Designing a minibinder for an antitoxin domain

How can a small protein cover a patch of nonpolar side chains that is ringed by charges of both signs? Burying hydrocarbon is usually favorable, but taking water away from a charge is costly unless it finds a partner. That is the problem posed by this site on an antitoxin Xre/MbcA/ParS-like toxin-binding domain-containing protein from Pseudomonadota. All structures and outcomes here are computed predictions, and none has been tested by experiment.

Target sequence: MTTVSGIKPQTTDRALLGKAVVNAGKAMGLTQADVAEIVGRNRSGLIRDGIGPSSKAGELALLLIRLYRSVYALVGGDEDAMQHWLNTENRYFSDVPRELVRSAEGLVRVLYYLDAMRGKI

Starting binder, 68 residues: NPAERAMLLFDAVILAYVFDSGSDELPPEARELFRRYYEIAERLKEEGVMSDADFERMRRLADRYLGQ

In silico complex, binder last:
Amino acid sequence: MTTVSGIKPQTTDRALLGKAVVNAGKAMGLTQADVAEIVGRNRSGLIRDGIGPSSKAGELALLLIRLYRSVYALVGGDEDAMQHWLNTENRYFSDVPRELVRSAEGLVRVLYYLDAMRGKI
Amino acid sequence: NPAERAMLLFDAVILAYVFDSGSDELPPEARELFRRYYEIAERLKEEGVMSDADFERMRRLADRYLGQ
């Protein structure tokens, strides 16, 4: 992904991804600080400067957006049910999914689970 | 996966600029990003990387937000 010349800073690929991941986090009950920690950025830098899509932080941000999309689909578009699912201990993991996704390893585990459920159904 | 990446970036525009906005209209700057990602999706479909179903979803979103 190359930087698009002539686009205002708030609408660049960096600004886009920063706004998107924060909003995905909000929908899932994650604070800006939570999102920043997950993607490996400090909160102020995430908010002010956004995230380059081709960076390591950018790849993690895209995984969080994928998580949002997958849970949204699982619960049929009900955002309250999304937060309920994320905050409820899941017997497959013996843990709460929102706590698991705070680490990259846990995020990947939850994403694989959701992919398997979607492929099964 | 390039197809999934393109779809996630497309969804990112909606999350960034439509989510909680009270409007379903993209600002001009965001429309340019949306068009760029749609052009990537067209190339991936031509290359056989993106499924017809995934491309059709992106086409409907482009019709909705780019006013085709």

The binder's first helix lies across the site. Its L8 rests against target L62, I65 and R66, and its L15 against target A20, A24, I65 and Y68, while its A12, V13 and Y17 gather around target L16. At the rim, binder E4, R5, D11, D20 and R36 form salt bridges with target R66, E59, R69, K26 and D13, respectively. Every replacement below is in the binder, and each mutant is built on and compared with the best design so far.

What happens when R5M, M7S, A16F and R36K are made together?

Result: The mutant is expected to reduce affinity. M5 lies against target P53 and L62, giving up arginine's hydrogen bond to the backbone of P53 and salt bridge to E59. F16 reaches target T11 and L16 but leaves A20. S7 gains a hydrogen bond to target R69, and K36 keeps the bridge to target D13. Binder L33 also loses target L16, so the bulky ring may disturb nearby packing. The starting design stays.

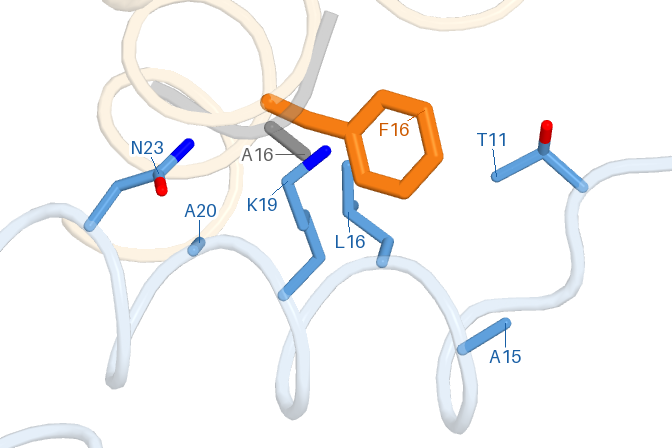
A16F beside target T11, L16, K19 and A20, with the old side chain in gray, the new one in orange and target residues in blue. Here and below, any dashes link polar atoms that lie close in one sampled model; the discussion ignores those that don't recur across predictions.

How does the binder fare with L9V, D11G, A16L and F19E?

Result: A large reduction in affinity is expected, and the binder can no longer be placed reliably, so explanations must rest on the old contacts. Glycine removes the charge that pairs with target R69 and tends to loosen helices, while E19 lacks the ring that covers target N23 and A27.

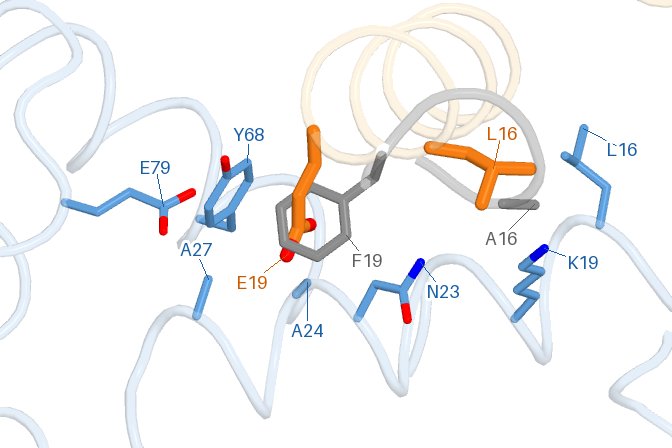
F19E and A16L near target K19, N23, A27 and E79.

What about L15R, A16G and E29M?

Result: These are expected to reduce affinity sharply, leaving the binding mode uncertain. L15 normally occupies the largely nonpolar surface between target A20, A24, I65 and Y68, where arginine would probably bury an unpaired charge. G16 also gives up the methyl group that meets target K19 and A20.

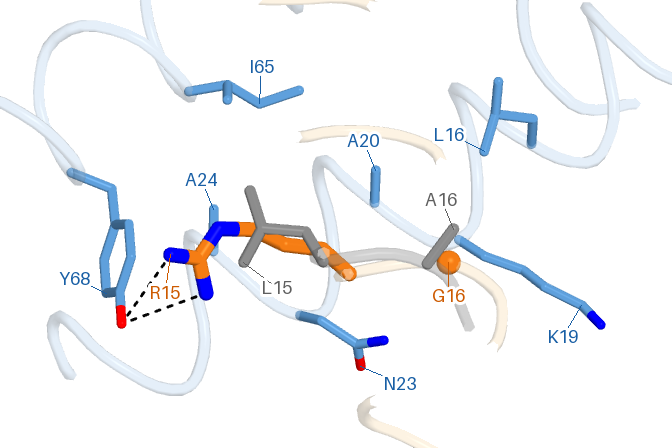
L15R and A16G with target A20, A24, I65 and Y68.

Which way do E4Q, L9K and E29F move the design?

Result: Predicted affinity falls steeply, and no dependable complex emerges. Glutamine resembles glutamate in shape but cannot form the salt bridge to target R66. K9 brings a charge to where leucine meets target L62, another plausible cost.

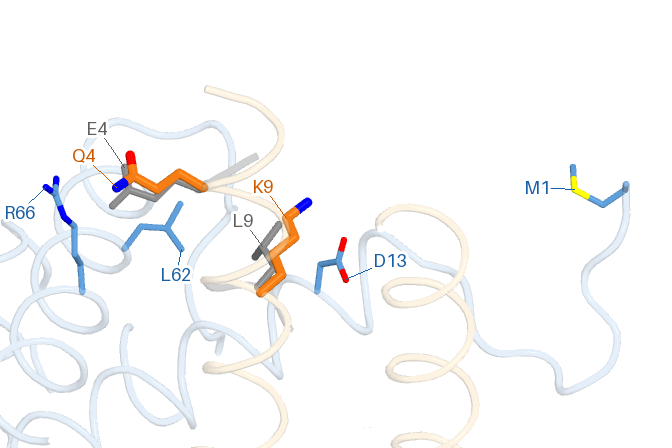
L9K and E4Q beside target L62 and R66.

And if E4Q comes with L9H, R36L and Y37F?

Result: This set is also expected to reduce affinity greatly, with the binder's position unresolved. Target D13 loses both R36's charge and Y37's hydrogen-bonding hydroxyl. Surrounding an aspartate with hydrocarbon is likely unfavorable, though the changes facing target R66 and L62 may matter as much.

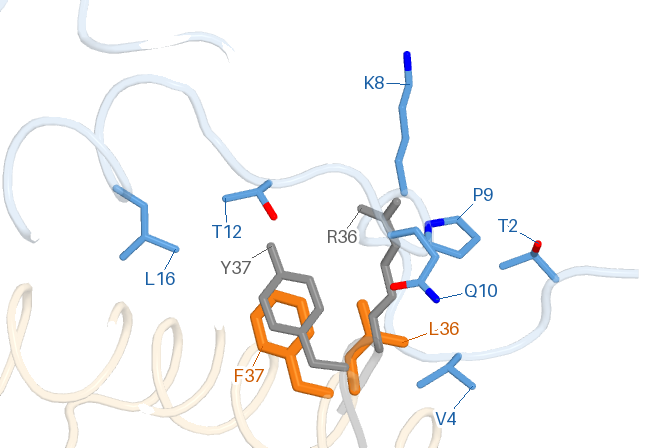
R36L and Y37F with target Q10, T12 and L16.

What would you predict for A12V, A16Q, E29S and L33K?

Result: Affinity is expected to be much reduced, and the fit to the target is unclear. Binder A12 and L33 both touch target L16 in the starting design. A branched valine may crowd that leucine, and lysine offers it a charged neighbor.

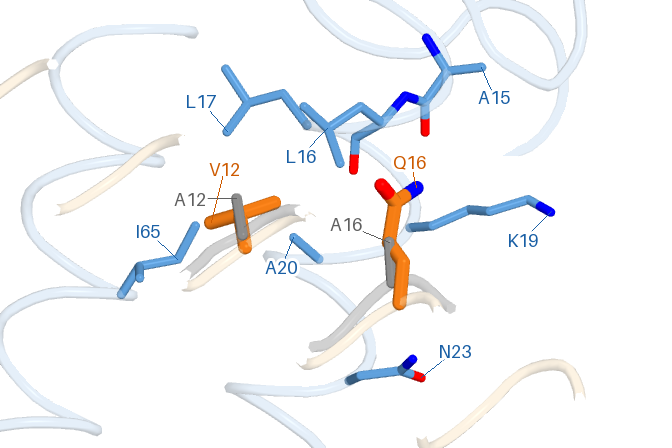
A16Q and A12V, laid onto the earlier design's pose, near target L16, K19 and A20.

How does the first helix respond to L8G, L15D and A16E?

Result: The prediction is a severe loss of affinity, with no trustworthy arrangement of the two chains. Both leucines that meet target I65 are gone. Glycine presumably leaves a hollow, while aspartate puts a strongly hydrated charge against nonpolar surface.

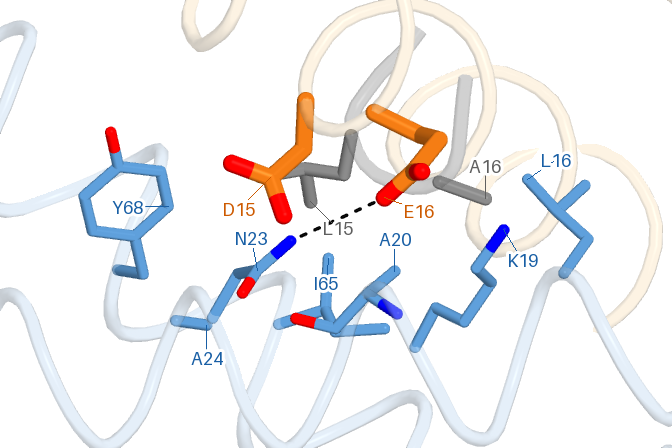
L15D and A16E facing target K19, A20, I65 and Y68.

What follows from Y17Q, E29H, R36I and Y37I?

Result: Together they are expected to reduce affinity markedly, and the binder finds no clear seat. Both tyrosines that touch target L16 disappear, and neither isoleucine can hydrogen-bond to target D13 through its side chain. Packing and polar pairing probably both suffer.

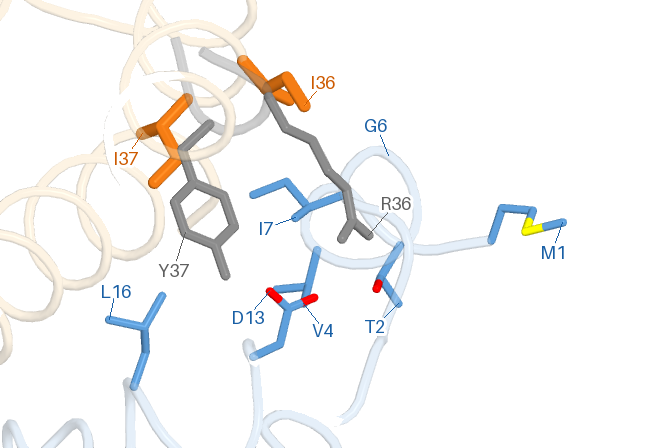
R36I and Y37I with target D13 and L16.

Where do L8Q, A16R and Y17W lead?

Result: They lead to much lower predicted affinity and an uncertain interface. Q8 puts a polar amide where leucine meets target L62 and I65. The larger R16 and W17 may also crowd the surface around target K19, whose charge would repel arginine.

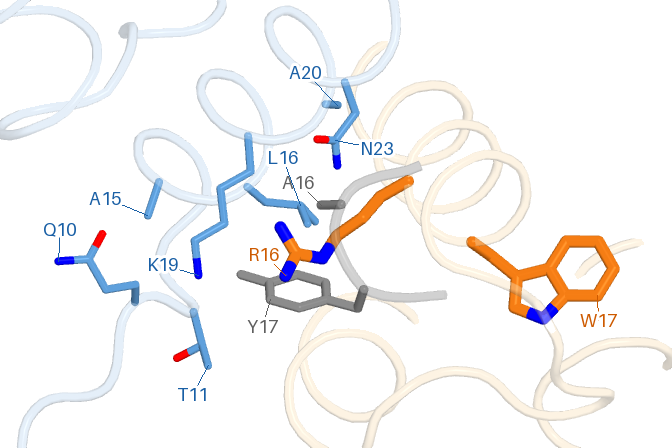
A16R and Y17W near target L16, K19 and A20.

Suppose L8Q is joined instead by D11K, F19Y and L33F: what then?

Result: Again affinity is expected to drop greatly, without a reliable binding geometry. Besides the loss of L8, D11K turns an attraction to target R69 into a likely repulsion. Those changes could mask whatever the two aromatic replacements do.

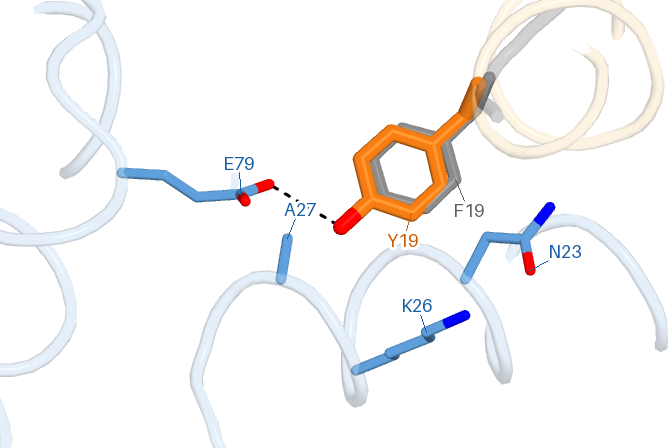
F19Y beside target N23, K26, A27 and E79.

How does a mutant with E4A, L8F, A16P and L33A turn out?

Result: It is expected to reduce affinity severely, and where the binder sits becomes uncertain. Proline lacks the backbone NH needed for a helical hydrogen bond and may distort the first helix where it meets target K19 and A20. F8 may fit poorly against target L62 and I65. A4 cannot form a salt bridge with target R66, and A33 offers little to pack against target T11, T12 and L16. The starting design is still the best design so far.

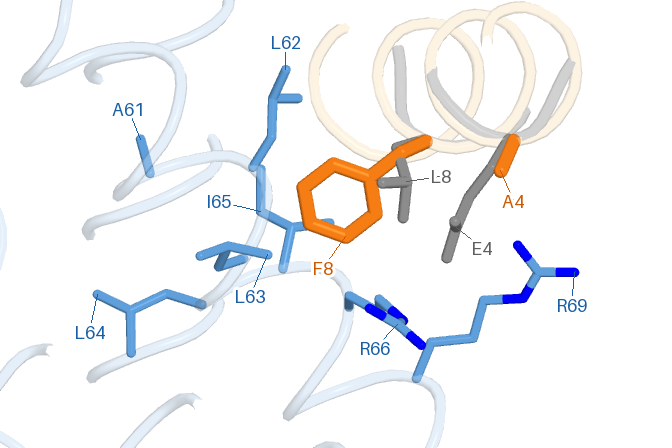
L8F and E4A, laid onto the earlier design's pose, near target L62, I65 and R66.

What do you expect from P2A, A16V, F19R and L33F?

Result: This mutant is expected to enhance affinity. V16 keeps alanine's contacts with target K19 and A20 and adds target L16. R19 trades packing against target N23 and A27 for a salt bridge with target E79. F33 touches target T12 and L16, and position 2 has no lasting contact before or after. Fuller packing and the new charge pair plausibly outweigh the lost links from binder Y17 to target K19 and binder D20 to target K26, though no replacement is tested alone. All four carry forward into the best design so far.

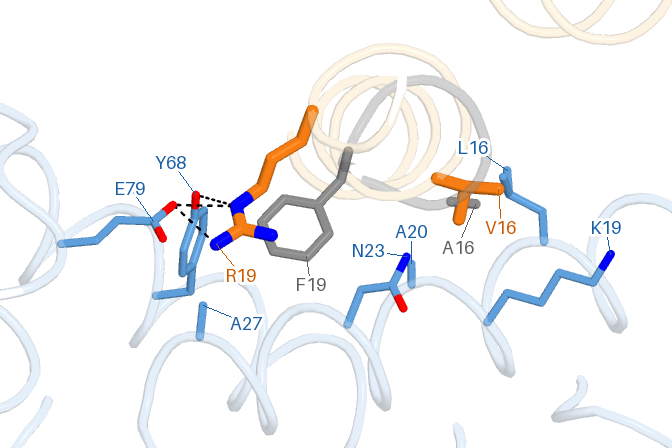
A16V and F19R with target L16, K19, A20 and E79.

On this new background, what do D11L, V16A and Y17F do?

Result: They are expected to reduce affinity and are not kept. L11 touches target I65, Y68 and R69 but forfeits the salt bridge to R69. F17 adds target T11, while binder positions 12 and 16 both lose target L16. The added nonpolar contacts apparently do not repay these losses.

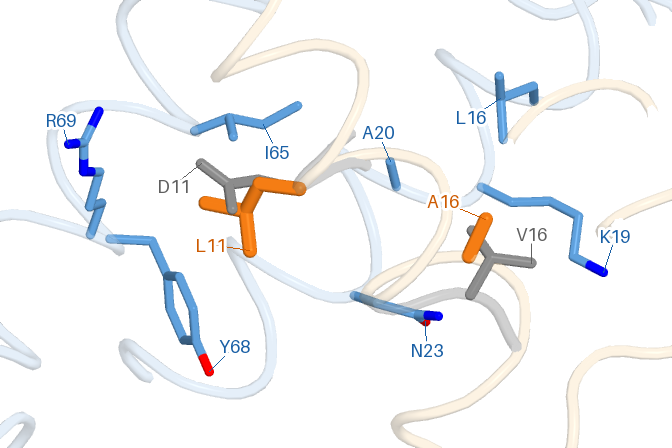
V16A and D11L near target L16, A20, I65 and R69.

How about R19Y, F33Q and V49L?

Result: A large reduction in affinity is expected. Y19 lies against target N23 and A27, with a hydrogen bond to target E79 replacing the salt bridge. Q33 hydrogen-bonds to the backbone of target T11 and T12 but leaves target L16, and position 49 stays out of steady contact. Binder Y17 also loses target L16, and binder L9 loses target L62. New hydrogen bonds seem a poor exchange here for nonpolar packing and a charge pair.

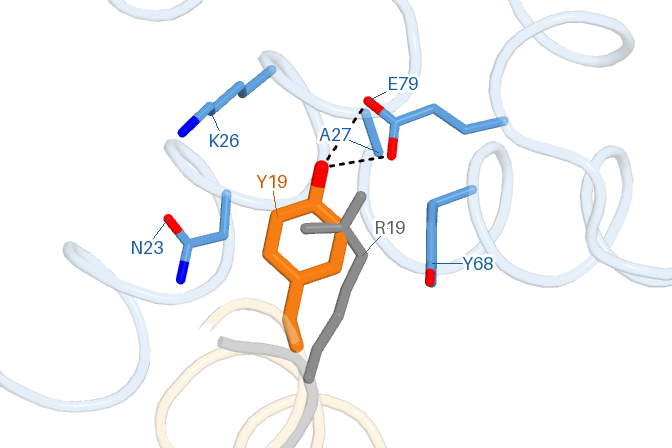
R19Y beside target N23, A27 and E79.

What is the effect of R19H, F33L and R36N?

Result: The combination is expected to reduce affinity. H19 touches target Y72 instead of pairing with target E79, and the short, neutral N36 no longer holds target D13. L33 keeps target T12 but loses target L16. The missing salt bridges and thinner packing could each contribute.

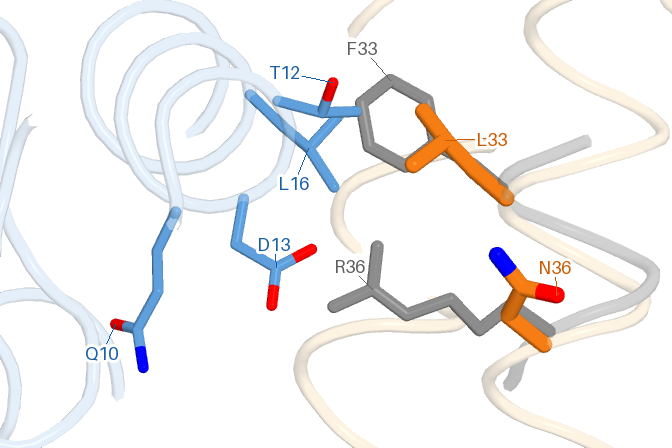
F33L and R36N with target T12, D13 and L16.

What happens with E4F, L8F, A12Y and D20N?

Result: Predicted affinity is greatly reduced, and the complex is poorly defined. Rings at positions 8 and 12 may be too large for the spaces beside target L62, I65 and L16. F4 also removes the charge that pairs with target R66.

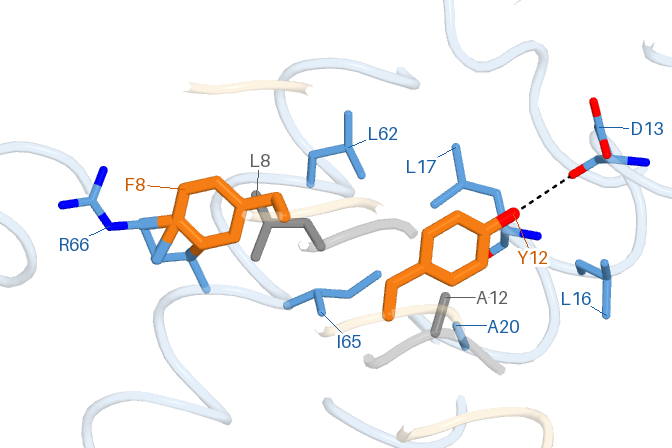
A12Y and L8F among target L16, L62, I65 and R66.

How do R5E, R36K and S51P compare?

Result: They are expected to enhance affinity, and all three are kept. E5 loses arginine's hydrogen bond to the backbone of target P53 and only grazes that residue and target L62. K36 preserves the salt bridge to target D13, and position 51 makes no persistent contact in either form. Elsewhere, target R69 gains packing from binder M7 and a salt bridge from binder D54. The loop proline might reposition the third helix, which carries D54, but the replaced residues' own contacts do not explain the gain.

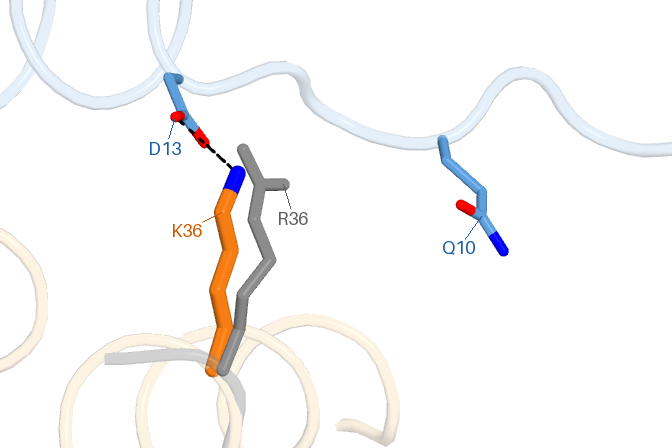
R36K beside target Q10 and D13.

From there, what do E4K, L9K, K36N and Y37H bring?

Result: Affinity is expected to fall sharply, with no credible placement of the binder, and the mutant is set aside. K4 would face the like charge of target R66, and K9 the nonpolar target P53 and L62. Target D13 also loses its positively charged partner.

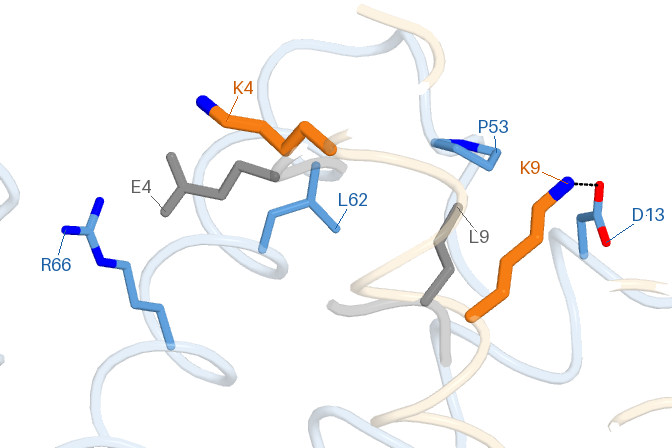
L9K and E4K near target P53, L62 and R66.

The best design overall therefore carries P2A, R5E, A16V, F19R, L33F, R36K and S51P. Together these are expected to enhance affinity greatly over the start, and the interface is predicted with confidence.

Final sequence: NAAEEAMLLFDAVILVYVRDSGSDELPPEAREFFRKYYEIAERLKEEGVMPDADFERMRRLADRYLGQ

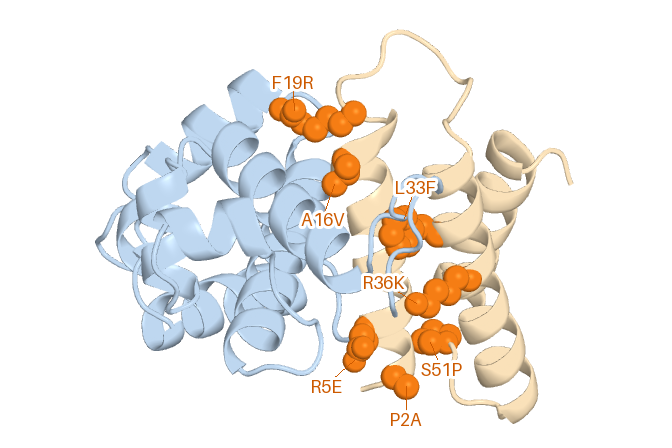
The whole final complex, with the target in pale blue, the binder in pale orange and side chains that differ from the start as orange spheres.

So what does this target want from a binder? Because the replacements come in groups, the lessons for single positions are inferences. The predictions favor a central helix with an aliphatic face: leucines at binder positions 8, 9 and 15 for the surface running from target L62 and I65 to A24 and Y68. Around target L16 they favor compact binder residues, A12, V13 and V16, flanked by the rings of Y17, F33 and Y37.

At the rim, they favor matched charges. Binder E4 meets target R66, binder D11 and D54 meet target R69, and binder R19 meets target E79. Target D13 is served by lysine or arginine at binder position 36, together with the hydroxyl of Y37. The predictions disfavor designs that put polar or charged groups at positions 8, 9, 15 or 33, place large rings at 8, 12 or 16, or remove or reverse the charges at 4, 11, 19 and 36.